# Shaping a Minibinder Against Nitrogen Regulatory Protein P-II

The target, bacterial nitrogen regulatory protein P-II: MRKVEIITRPFKLDEVKAALTELGIQGMTVTDVRGFGRQRGHKEVYRGAEYQVDFVPKVKIEVVIADEMVAEIVEAVTNAARTNQIGDGKIFVSPVDEVVRIRTGETGDEAI

The starting design, a 90-residue minibinder with four helices: GRETLRRIRELLEELIDFFLRLPEEERNKEGHGLAIRALADVENITFVLDAVSWILRLVAGDPLYAEARRILREIKKVAMRLYRKRQAAQ

This is the structural model for those sequences.
Amino acid sequence: MRKVEIITRPFKLDEVKAALTELGIQGMTVTDVRGFGRQRGHKEVYRGAEYQVDFVPKVKIEVVIADEMVAEIVEAVTNAARTNQIGDGKIFVSPVDEVVRIRTGETGDEAI
Amino acid sequence: GRETLRRIRELLEELIDFFLRLPEEERNKEGHGLAIRALADVENITFVLDAVSWILRLVAGDPLYAEARRILREIKKVAMRLYRKRQAAQ
């Protein structure tokens, strides 16, 4: 089992979700996160007022999948999220030793 | 084009003016700051899209922000057209 963590652009969330759903992924967790911008202490001025904007918005999508699906998932997500601009994000793939469905106590692939 | 960027700029200014009409204690500060950042870098269409998509999530379901959501959806519509045109040209 592998956990796939997708950090990408907020405006791409629906397209990534649609791509994952089309591949049969039903369970996913979405977290609103902030990425670090180019410069710490970045300030904008509007009508004489100063506004601090350090971090930029991103979304994190987490899914746990069977090992054999990783290549197909990574390809589909990459195609859905890519703009070819700086800030497209990253995909992290890591091993998951065990999954437990809280309701039933099921483990492993049955619990995904 | 230049006309589309001018439209996006005007809509972002309208959005920022909406935030400024709210009492400060009711103002979504993160959304306000992101709108200002998007205006400052309006030619960065992917960031404009990121910012408006995020602000829509911040103010989702809040009746105080119904007008802001209308403006945000229009920005997203116009900016998405420009984004698609630029992607097709690559």

The site on the target has three neighboring parts. Arg9, Pro10 and Phe11, at the start of a helix, meet binder helices 3 and 4. A strand surface bearing Asp32, Arg34 and Pro57 lies against binder helices 2 and 3. The target segment from Glu44 to Val53, which includes Tyr46, Arg47 and Tyr51, faces binder helices 1 and 2.

All structures and effects on binding described here are computed predictions, plausible but not measured. Each variant is made from, and compared with, the best design so far, called the current lead.

## Around the target's Phe11 and the adjoining surface

The first variant changes Tyr83 to Gln in binder helix 4, where the tyrosine rests against the target's Phe11 and Thr83. The mutation makes for a worse predicted binder. The variant cannot be placed on the target with confidence, so its contacts are unknown. A flexible, polar glutamine probably covers Phe11 less well than the tyrosine ring does.

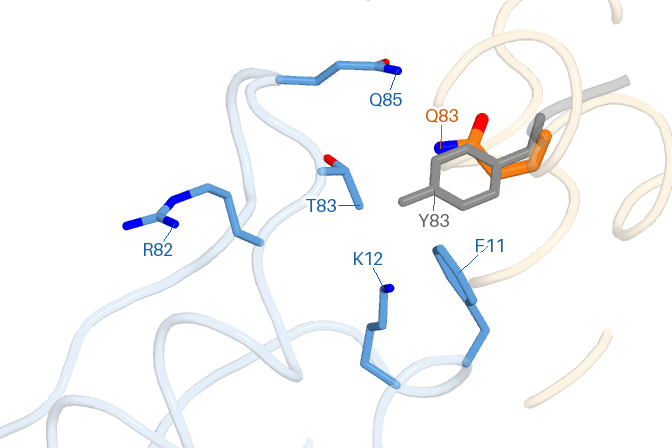
Tyr83 to Gln, with the old side chain in gray, the new one in orange, and target residues Phe11, Lys12, Arg82, Thr83 and Gln85 in blue. The close-ups each come from a single predicted structure, whose polar contacts are dashed; the text follows the consensus of the predictions, so the two can differ.

Asp50 to Asn alters a residue of binder helix 3 that lies against the target's Arg9 and Pro10 and forms a salt bridge with the arginine. In this variant, the modelled interaction is greatly weakened, and no dependable binding arrangement emerges. Asparagine has nearly the shape of aspartate but is neutral, which suggests that the charge opposite Arg9 matters.

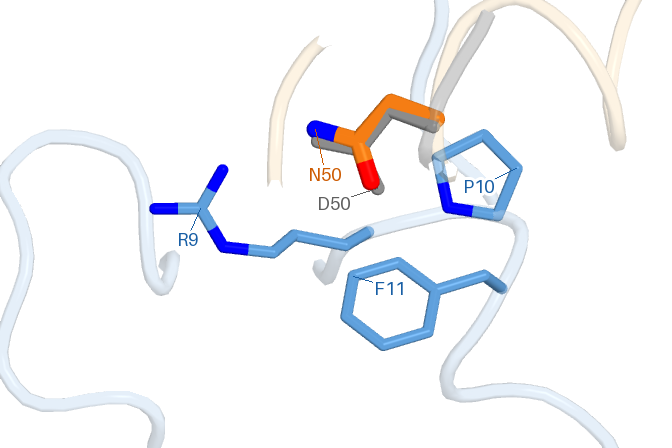
Asp50 to Asn, beside target residues Arg9, Pro10 and Phe11.

The next variant combines Glu13 to Val in binder helix 1 with Leu34 to Met in helix 2. Glu13 only grazes the target's Tyr46, while Leu34 sits on its Pro57. The pair roughly matches the current lead in predicted binding and is not kept. Val13 brushes the target's Tyr46 and Arg47, and Met34 stays on Pro57, so both seem to do much as their predecessors did. The hydrogen bond from binder Asp17 to Tyr46 disappears without an evident net cost.

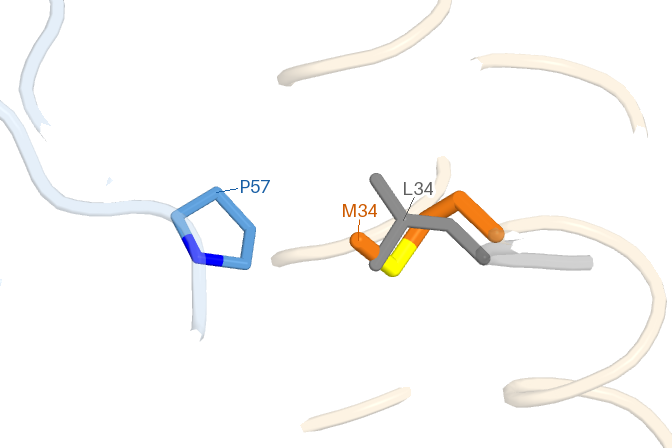
Leu34 to Met, beside target residue Pro57.

Arg37 to Tyr in binder helix 2 comes together with Tyr83 to Trp. Arg37 lies against the target's Val53, and Tyr83 against its Phe11 and Thr83. With both mutations applied, binding is expected to go down. Tyr37 reaches the target's His42 and Glu44 and hydrogen-bonds to the backbone of its Arg40, while Trp83 adds a contact with its Lys12. However, binder His32 and Ile36 lose touch with the target's Tyr51, and binder Asp17 loses its hydrogen bond to Tyr46. The bulky rings may gain local contacts at the expense of the wider fit.

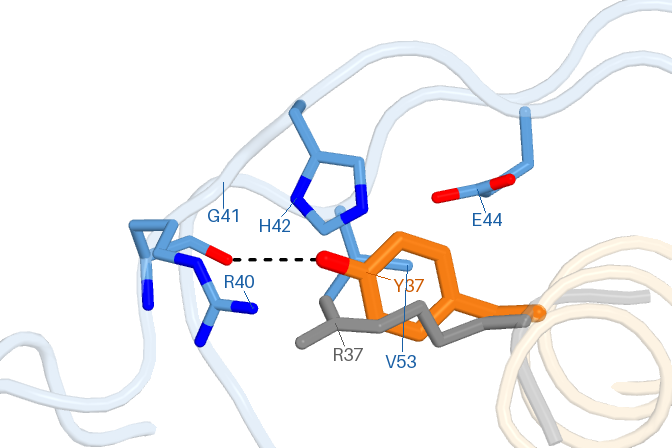
Arg37 to Tyr, with target residues Arg40, Gly41, His42, Glu44 and Val53.

Asp50 to Glu returns to the binder's salt bridge with the target's Arg9, keeping the charge and adding a methylene group. Predicted binding worsens sharply, and the complex has no reliable geometry. Taken with the asparagine result, this suggests that the position needs both a negative charge and the short reach of aspartate.

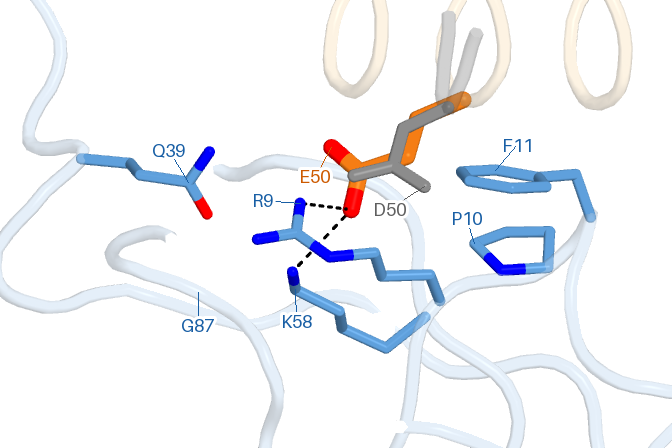
Asp50 to Glu, with target residues including Arg9, Pro10, Phe11 and Lys58.

## The target's Glu44 and the strands around Pro57

Ala40 to Asn places an amide on binder helix 2, where a methyl group touches the target's Glu44. The mutation makes for a far better predicted binder, and this variant becomes the current lead. Asn40 forms a hydrogen bond to Glu44, although binder Trp54 slips away from the target's Pro10. The likely benefit is that an acidic residue at the interface now has a hydrogen-bond donor, which the alanine side chain cannot supply.

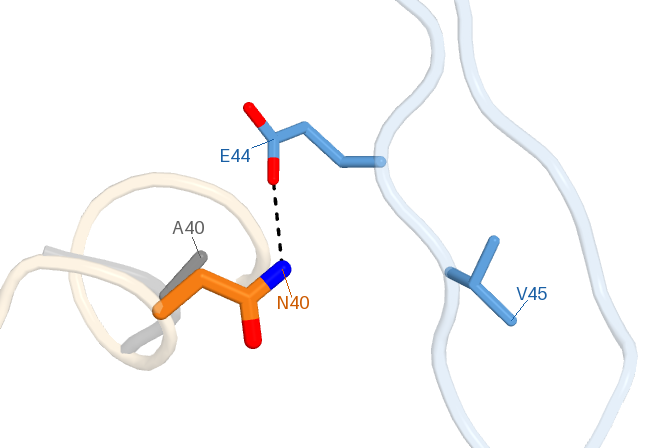
Ala40 to Asn, beside target residues Glu44 and Val45.

The following variant pairs Asn40 to Ala with Arg73 to Asn. Asn40 is the partner of the target's Glu44, whereas Arg73, in binder helix 4, has no lasting contact with the target. Here the computed interaction is much weakened. Ala40 touches Glu44 without a hydrogen bond, and Asn73 stays out of the interface. A hydrogen bond gained between binder Thr46 and the target's Arg9 does not compensate. The result mirrors the previous one and points to position 40, though a contribution from position 73 cannot be excluded.

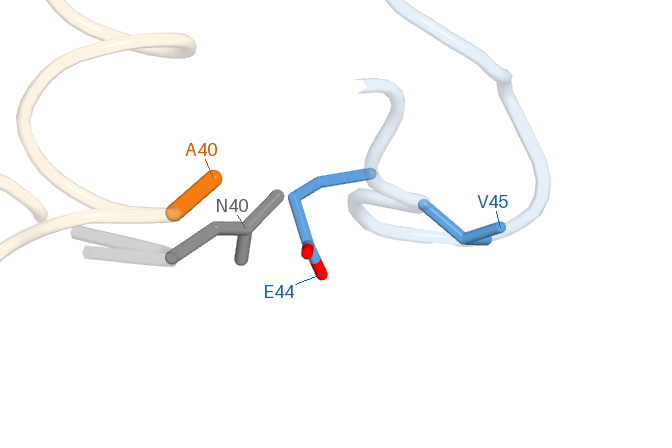
Asn40 to Ala, beside target residues Glu44 and Val45.

Gly31 to Ala in binder helix 2 accompanies Trp54 to Phe in helix 3. Gly31 makes no regular target contact, but Trp54 spreads across the target's Asp32, Val33, Arg34, Pro57 and Lys58. In the prediction, this variant about equals the current lead, which stays in place. Ala31 remains off the target. Phe54 gives up Val33 and Lys58 but picks up the target's Pro10, and binder Arg37 gains a hydrogen bond to the backbone of the target's Phe55. A smaller aromatic ring appears sufficient for this surface.

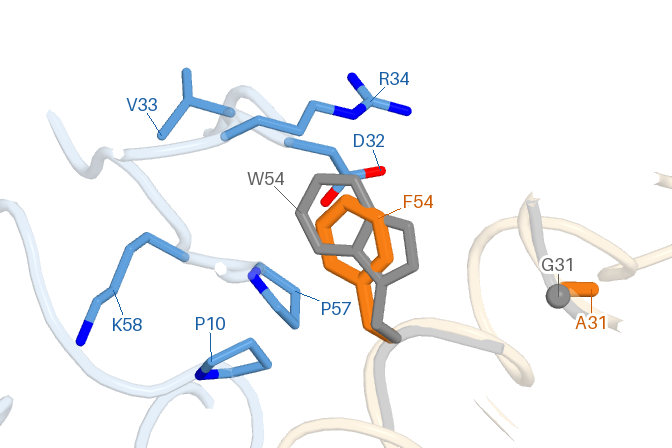
Trp54 to Phe and Gly31 to Ala, with target residues Pro10, Asp32, Val33, Arg34, Pro57 and Lys58.

Asn40 to Gln lengthens the binder's donor to the target's Glu44, while Leu49 to Ala, in the same variant, shortens a helix 3 side chain lying on the target's Phe11. With these mutations, binding is expected to fall steeply. No trustworthy placement of the binder results. Glutamine may be too long for the hydrogen bond, or alanine may leave a gap beside Phe11, and this variant cannot separate the two effects.

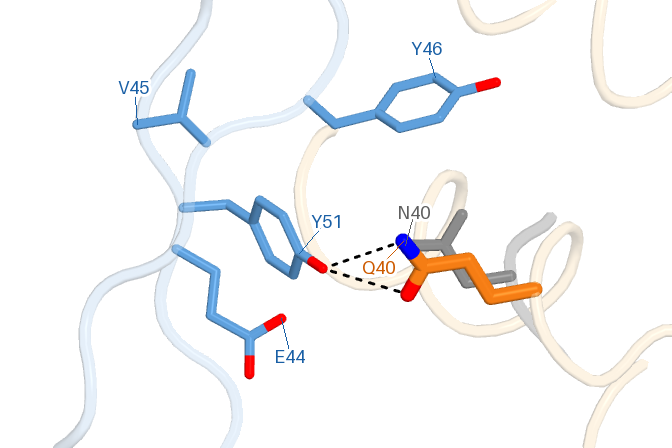
Asn40 to Gln, with target residues Glu44, Val45, Tyr46 and Tyr51.

Trp54 to Gln puts a polar chain in place of the binder ring that spans the target's strands from Asp32 across to Lys58. Modelled binding worsens. Gln54 touches only the target's Pro57, and binder Leu20 loses contact with the target's Tyr46. Comparison with phenylalanine suggests that this surface prefers a broad, flat, largely nonpolar partner.

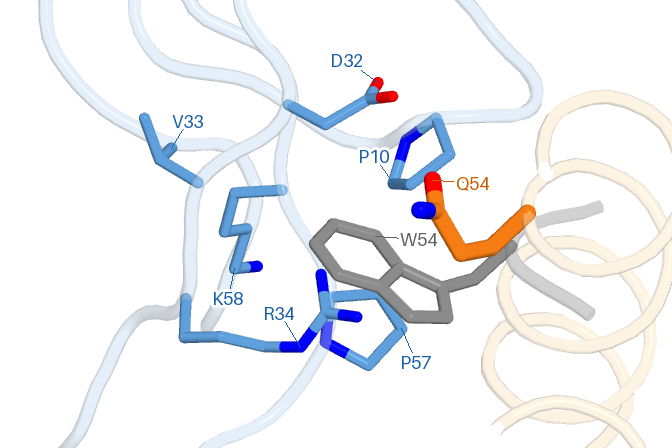
Trp54 to Gln, with target residues Pro10, Asp32, Val33, Arg34, Pro57 and Lys58.

## The target segment from Glu44 to Tyr51

Asp17 to Gly changes a residue in binder helix 1 that hydrogen-bonds to the target's Tyr46 and forms a salt bridge with its Arg47. This makes for a far worse predicted binder, whose position on the target is uncertain. Glycine can make neither side-chain interaction and also tends to destabilize helices. Since an earlier variant loses the hydrogen bond without a net penalty, the salt bridge or the stability of the helix may be the greater loss.

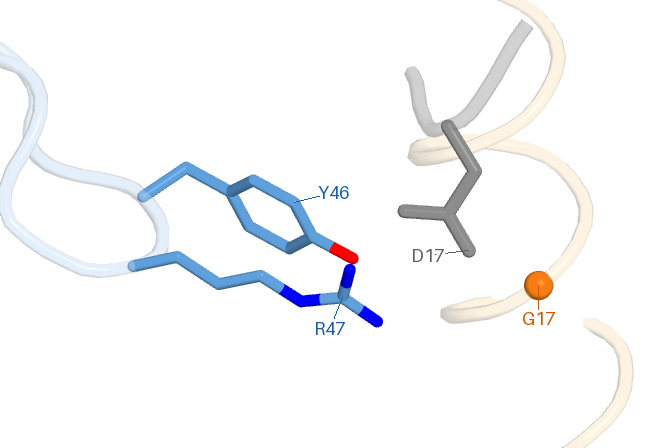
Asp17 to Gly, with the variant laid onto the earlier design's pose beside target residues Tyr46 and Arg47.

His32 to Val exchanges a polar ring in binder helix 2, resting on the target's Tyr51, for a compact hydrophobic group. In this variant, the predicted interaction is strengthened, and Val32 joins Asn40 in the current lead. Valine keeps the Tyr51 contact. Nearby, binder Glu30 and Leu34 now meet the target's Phe55, and binder Arg37 hydrogen-bonds to that residue's backbone. Replacing histidine with an aliphatic side chain may let helix 2 settle more closely against the target.

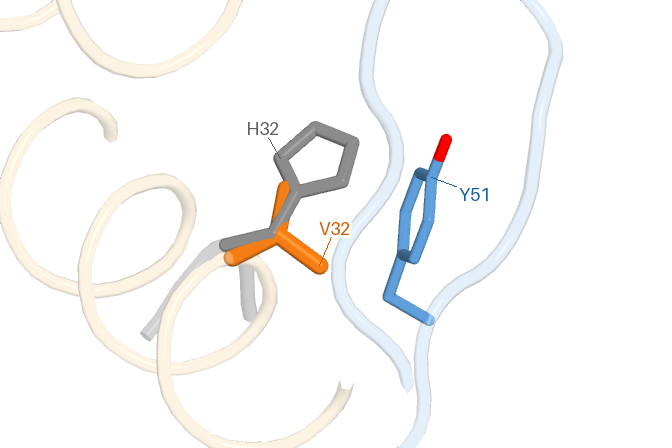
His32 to Val, beside target residue Tyr51.

Glu14 to Arg is next combined with Asn40 to Glu. Glu14, in binder helix 1, has no persistent target contact, and Asn40 donates its hydrogen bond to the target's Glu44. The pair is predicted to fall far short of the current lead. Arg14 remains off the interface, but Glu40 brings a negative charge close to Glu44. The binder also loses its packing from Glu30 and Leu34 onto Phe55 and its hydrogen bond from Asp17 to Tyr46. Repulsion between the carboxylates is the likeliest cause, although it is not tested alone.

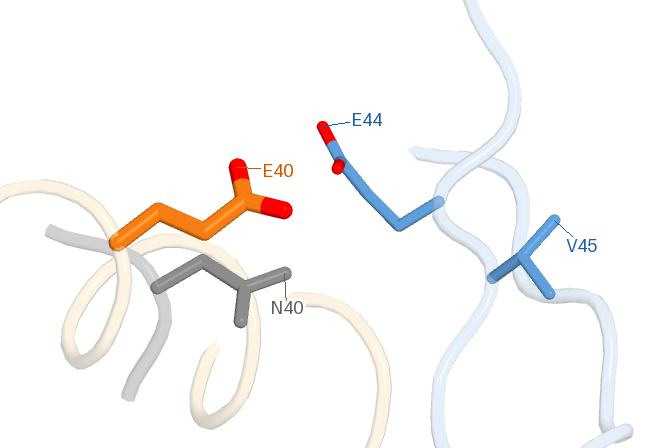
Asn40 to Glu, beside target residues Glu44 and Val45.

## The target surface at Phe55 and Pro57

Leu34 to Val and Trp54 to Asn alter two binder residues that share the target's Phe55 and Pro57. Leu34 also touches the target's Val53, while Trp54 extends to its Pro10, Lys58 and the strand from Asp32 to Arg34. If both are applied, binding is expected to drop greatly. The model offers no convincing complex to inspect. Shortening both side chains probably leaves their shared hydrophobic patch poorly covered, in keeping with the glutamine result at position 54.

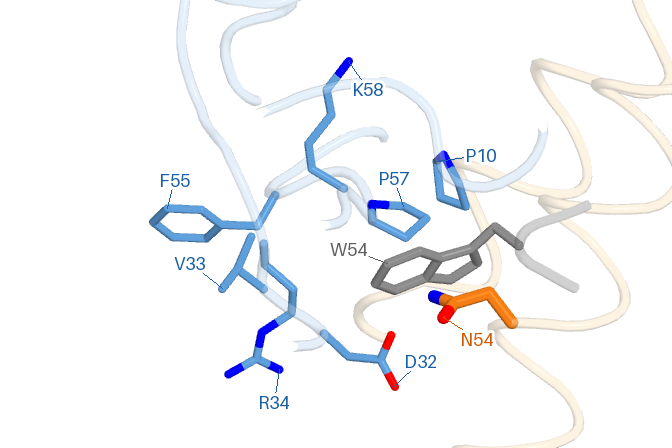
Trp54 to Asn, with target residues including Pro10, Asp32, Arg34, Phe55 and Pro57.

Trp54 to Phe now appears with Leu64 to Gln. Trp54 covers the surface just described, and Leu64 lies in a binder loop with no consistent target contact. Predicted binding improves, and both mutations pass into the current lead. Phe54 retains the target's Pro10, Asp32, Arg34, Phe55 and Pro57, Gln64 stays off the target, and binder Arg37 loses its hydrogen bond to the Phe55 backbone. These contacts do not explain the gain. Phe54 gives no advantage in its earlier pairing, and neither mutation can be credited individually.

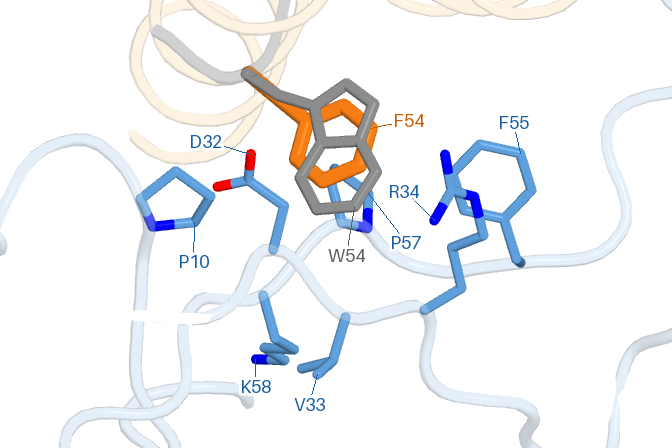
Trp54 to Phe, with target residues including Pro10, Asp32, Arg34, Phe55 and Pro57.

## Along binder helix 2 and its neighbors

Arg27 to Asp and Val32 to Ile both change binder residues at the target's Tyr51. Arg27 hydrogen-bonds to it from a loop, and Val32 leans against it. Together they make for an essentially unchanged binder in the prediction, and neither is carried forward. Ile32 keeps the contact, while Asp27 and binder Lys29 no longer engage Tyr51. Binder Arg37 regains its bond to the target's Phe55 backbone. The loop's hydrogen bond may be dispensable, or the gains and losses may cancel.

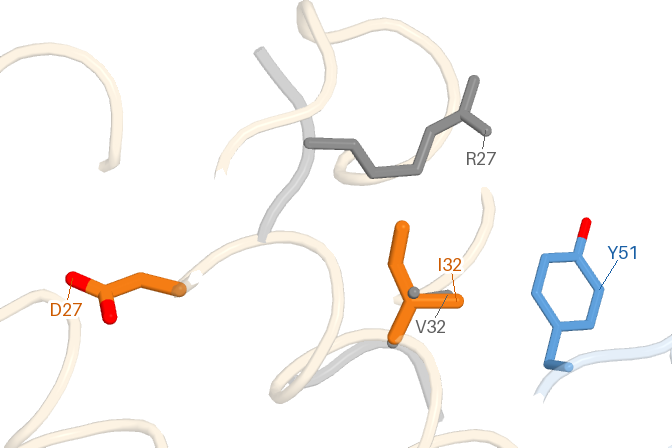
Val32 to Ile and Arg27 to Asp, beside target residue Tyr51.

Leu34 to Ile and Arg37 to Val introduce two beta-branched residues into binder helix 2. Leu34 touches the target's Phe55 and Pro57, and Arg37 its Glu44 and Val53. The modelled interaction is weakened. Val37 keeps both neighbors, but Ile34 loses Phe55. Binder Arg27 and Lys29 also part from the target's Tyr51, and binder Glu13 from its Tyr46, although the same happens in the preceding variant. Poorer coverage of Phe55, or the lower helix preference of beta-branched residues, could be responsible.

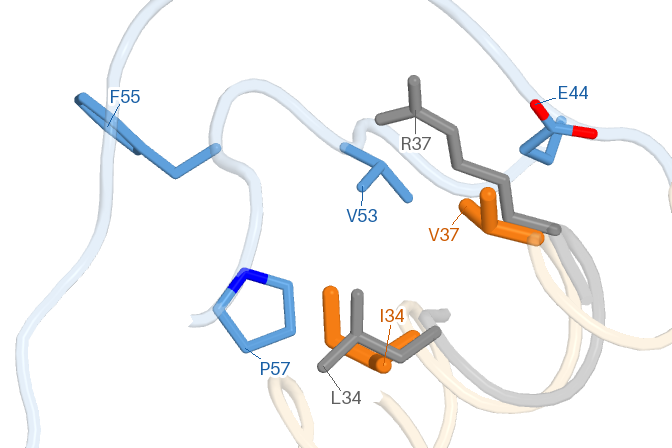
Arg37 to Val and Leu34 to Ile, with target residues Glu44, Val53, Phe55 and Pro57.

Arg37 to His is paired with Ser53 to Met. Binder Arg37 lies along the target's Glu44 and Val53, and Ser53, in helix 3, sits against the target's Pro10 and Phe11. This combination underperforms the current lead in predicted binding. Both new side chains keep the old partners, but binder Thr46 trades packing on the target's Gln85 for contact with its Arg9, and binder Phe54 loses Pro10. Methionine may crowd the space near Pro10, though histidine could equally contribute.

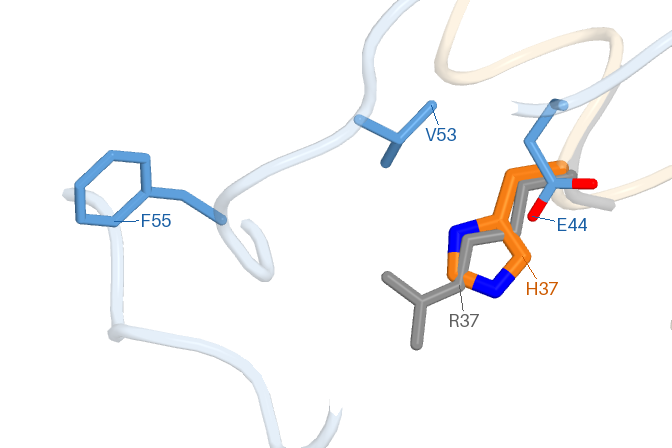
Arg37 to His, with target residues Glu44, Val53 and Phe55.

## The interface as a whole

The best design overall carries His32 to Val, Ala40 to Asn, Trp54 to Phe and Leu64 to Gln. It is predicted to bind far better than the starting design, and its interface is modelled with confidence.

Its sequence is: GRETLRRIRELLEELIDFFLRLPEEERNKEGVGLAIRALNDVENITFVLDAVSFILRLVAGDPQYAEARRILREIKKVAMRLYRKRQAAQ

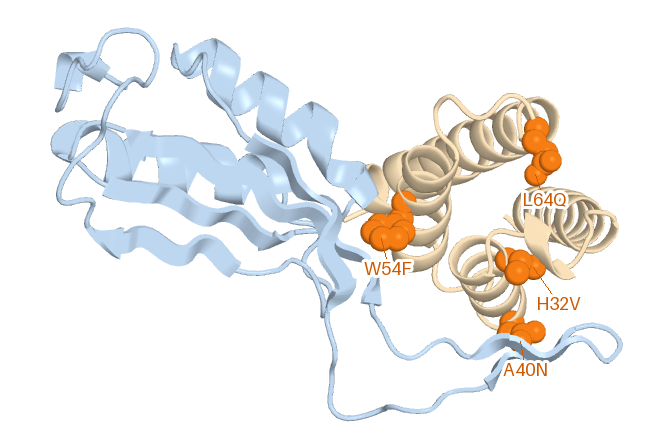
The whole final complex, with the target in pale blue, the binder in pale orange, and the side chains that differ from the start as orange spheres.

The predictions favor closely matched polar partners: binder Asp50 for the target's Arg9, Asp17 for its Arg47 and Tyr46, and Asn40 for its Glu44. They disfavor neutralizing or lengthening Asp50 and replacing Asp17 with glycine. At position 40, asparagine is strongly preferred to alanine, while glutamine and glutamate, each tested alongside another mutation, appear only in much poorer variants.

Around these anchors, the predictions favor nonpolar packing of suitable size. That means a branched aliphatic residue at binder position 32 against the target's Tyr51, leucine or perhaps methionine at 34 against its Pro57, and an aromatic ring at 54 across its strands. Polar amides at positions 54 and 83 are best avoided. Tyr83 is worth keeping over the target's Phe11, as are Leu49 and the small Ser53, though the evidence for these two, and for Arg37 on helix 2, comes only from paired mutations. Extra bulk that adds local contacts while disturbing others brings no predicted advantage on this target.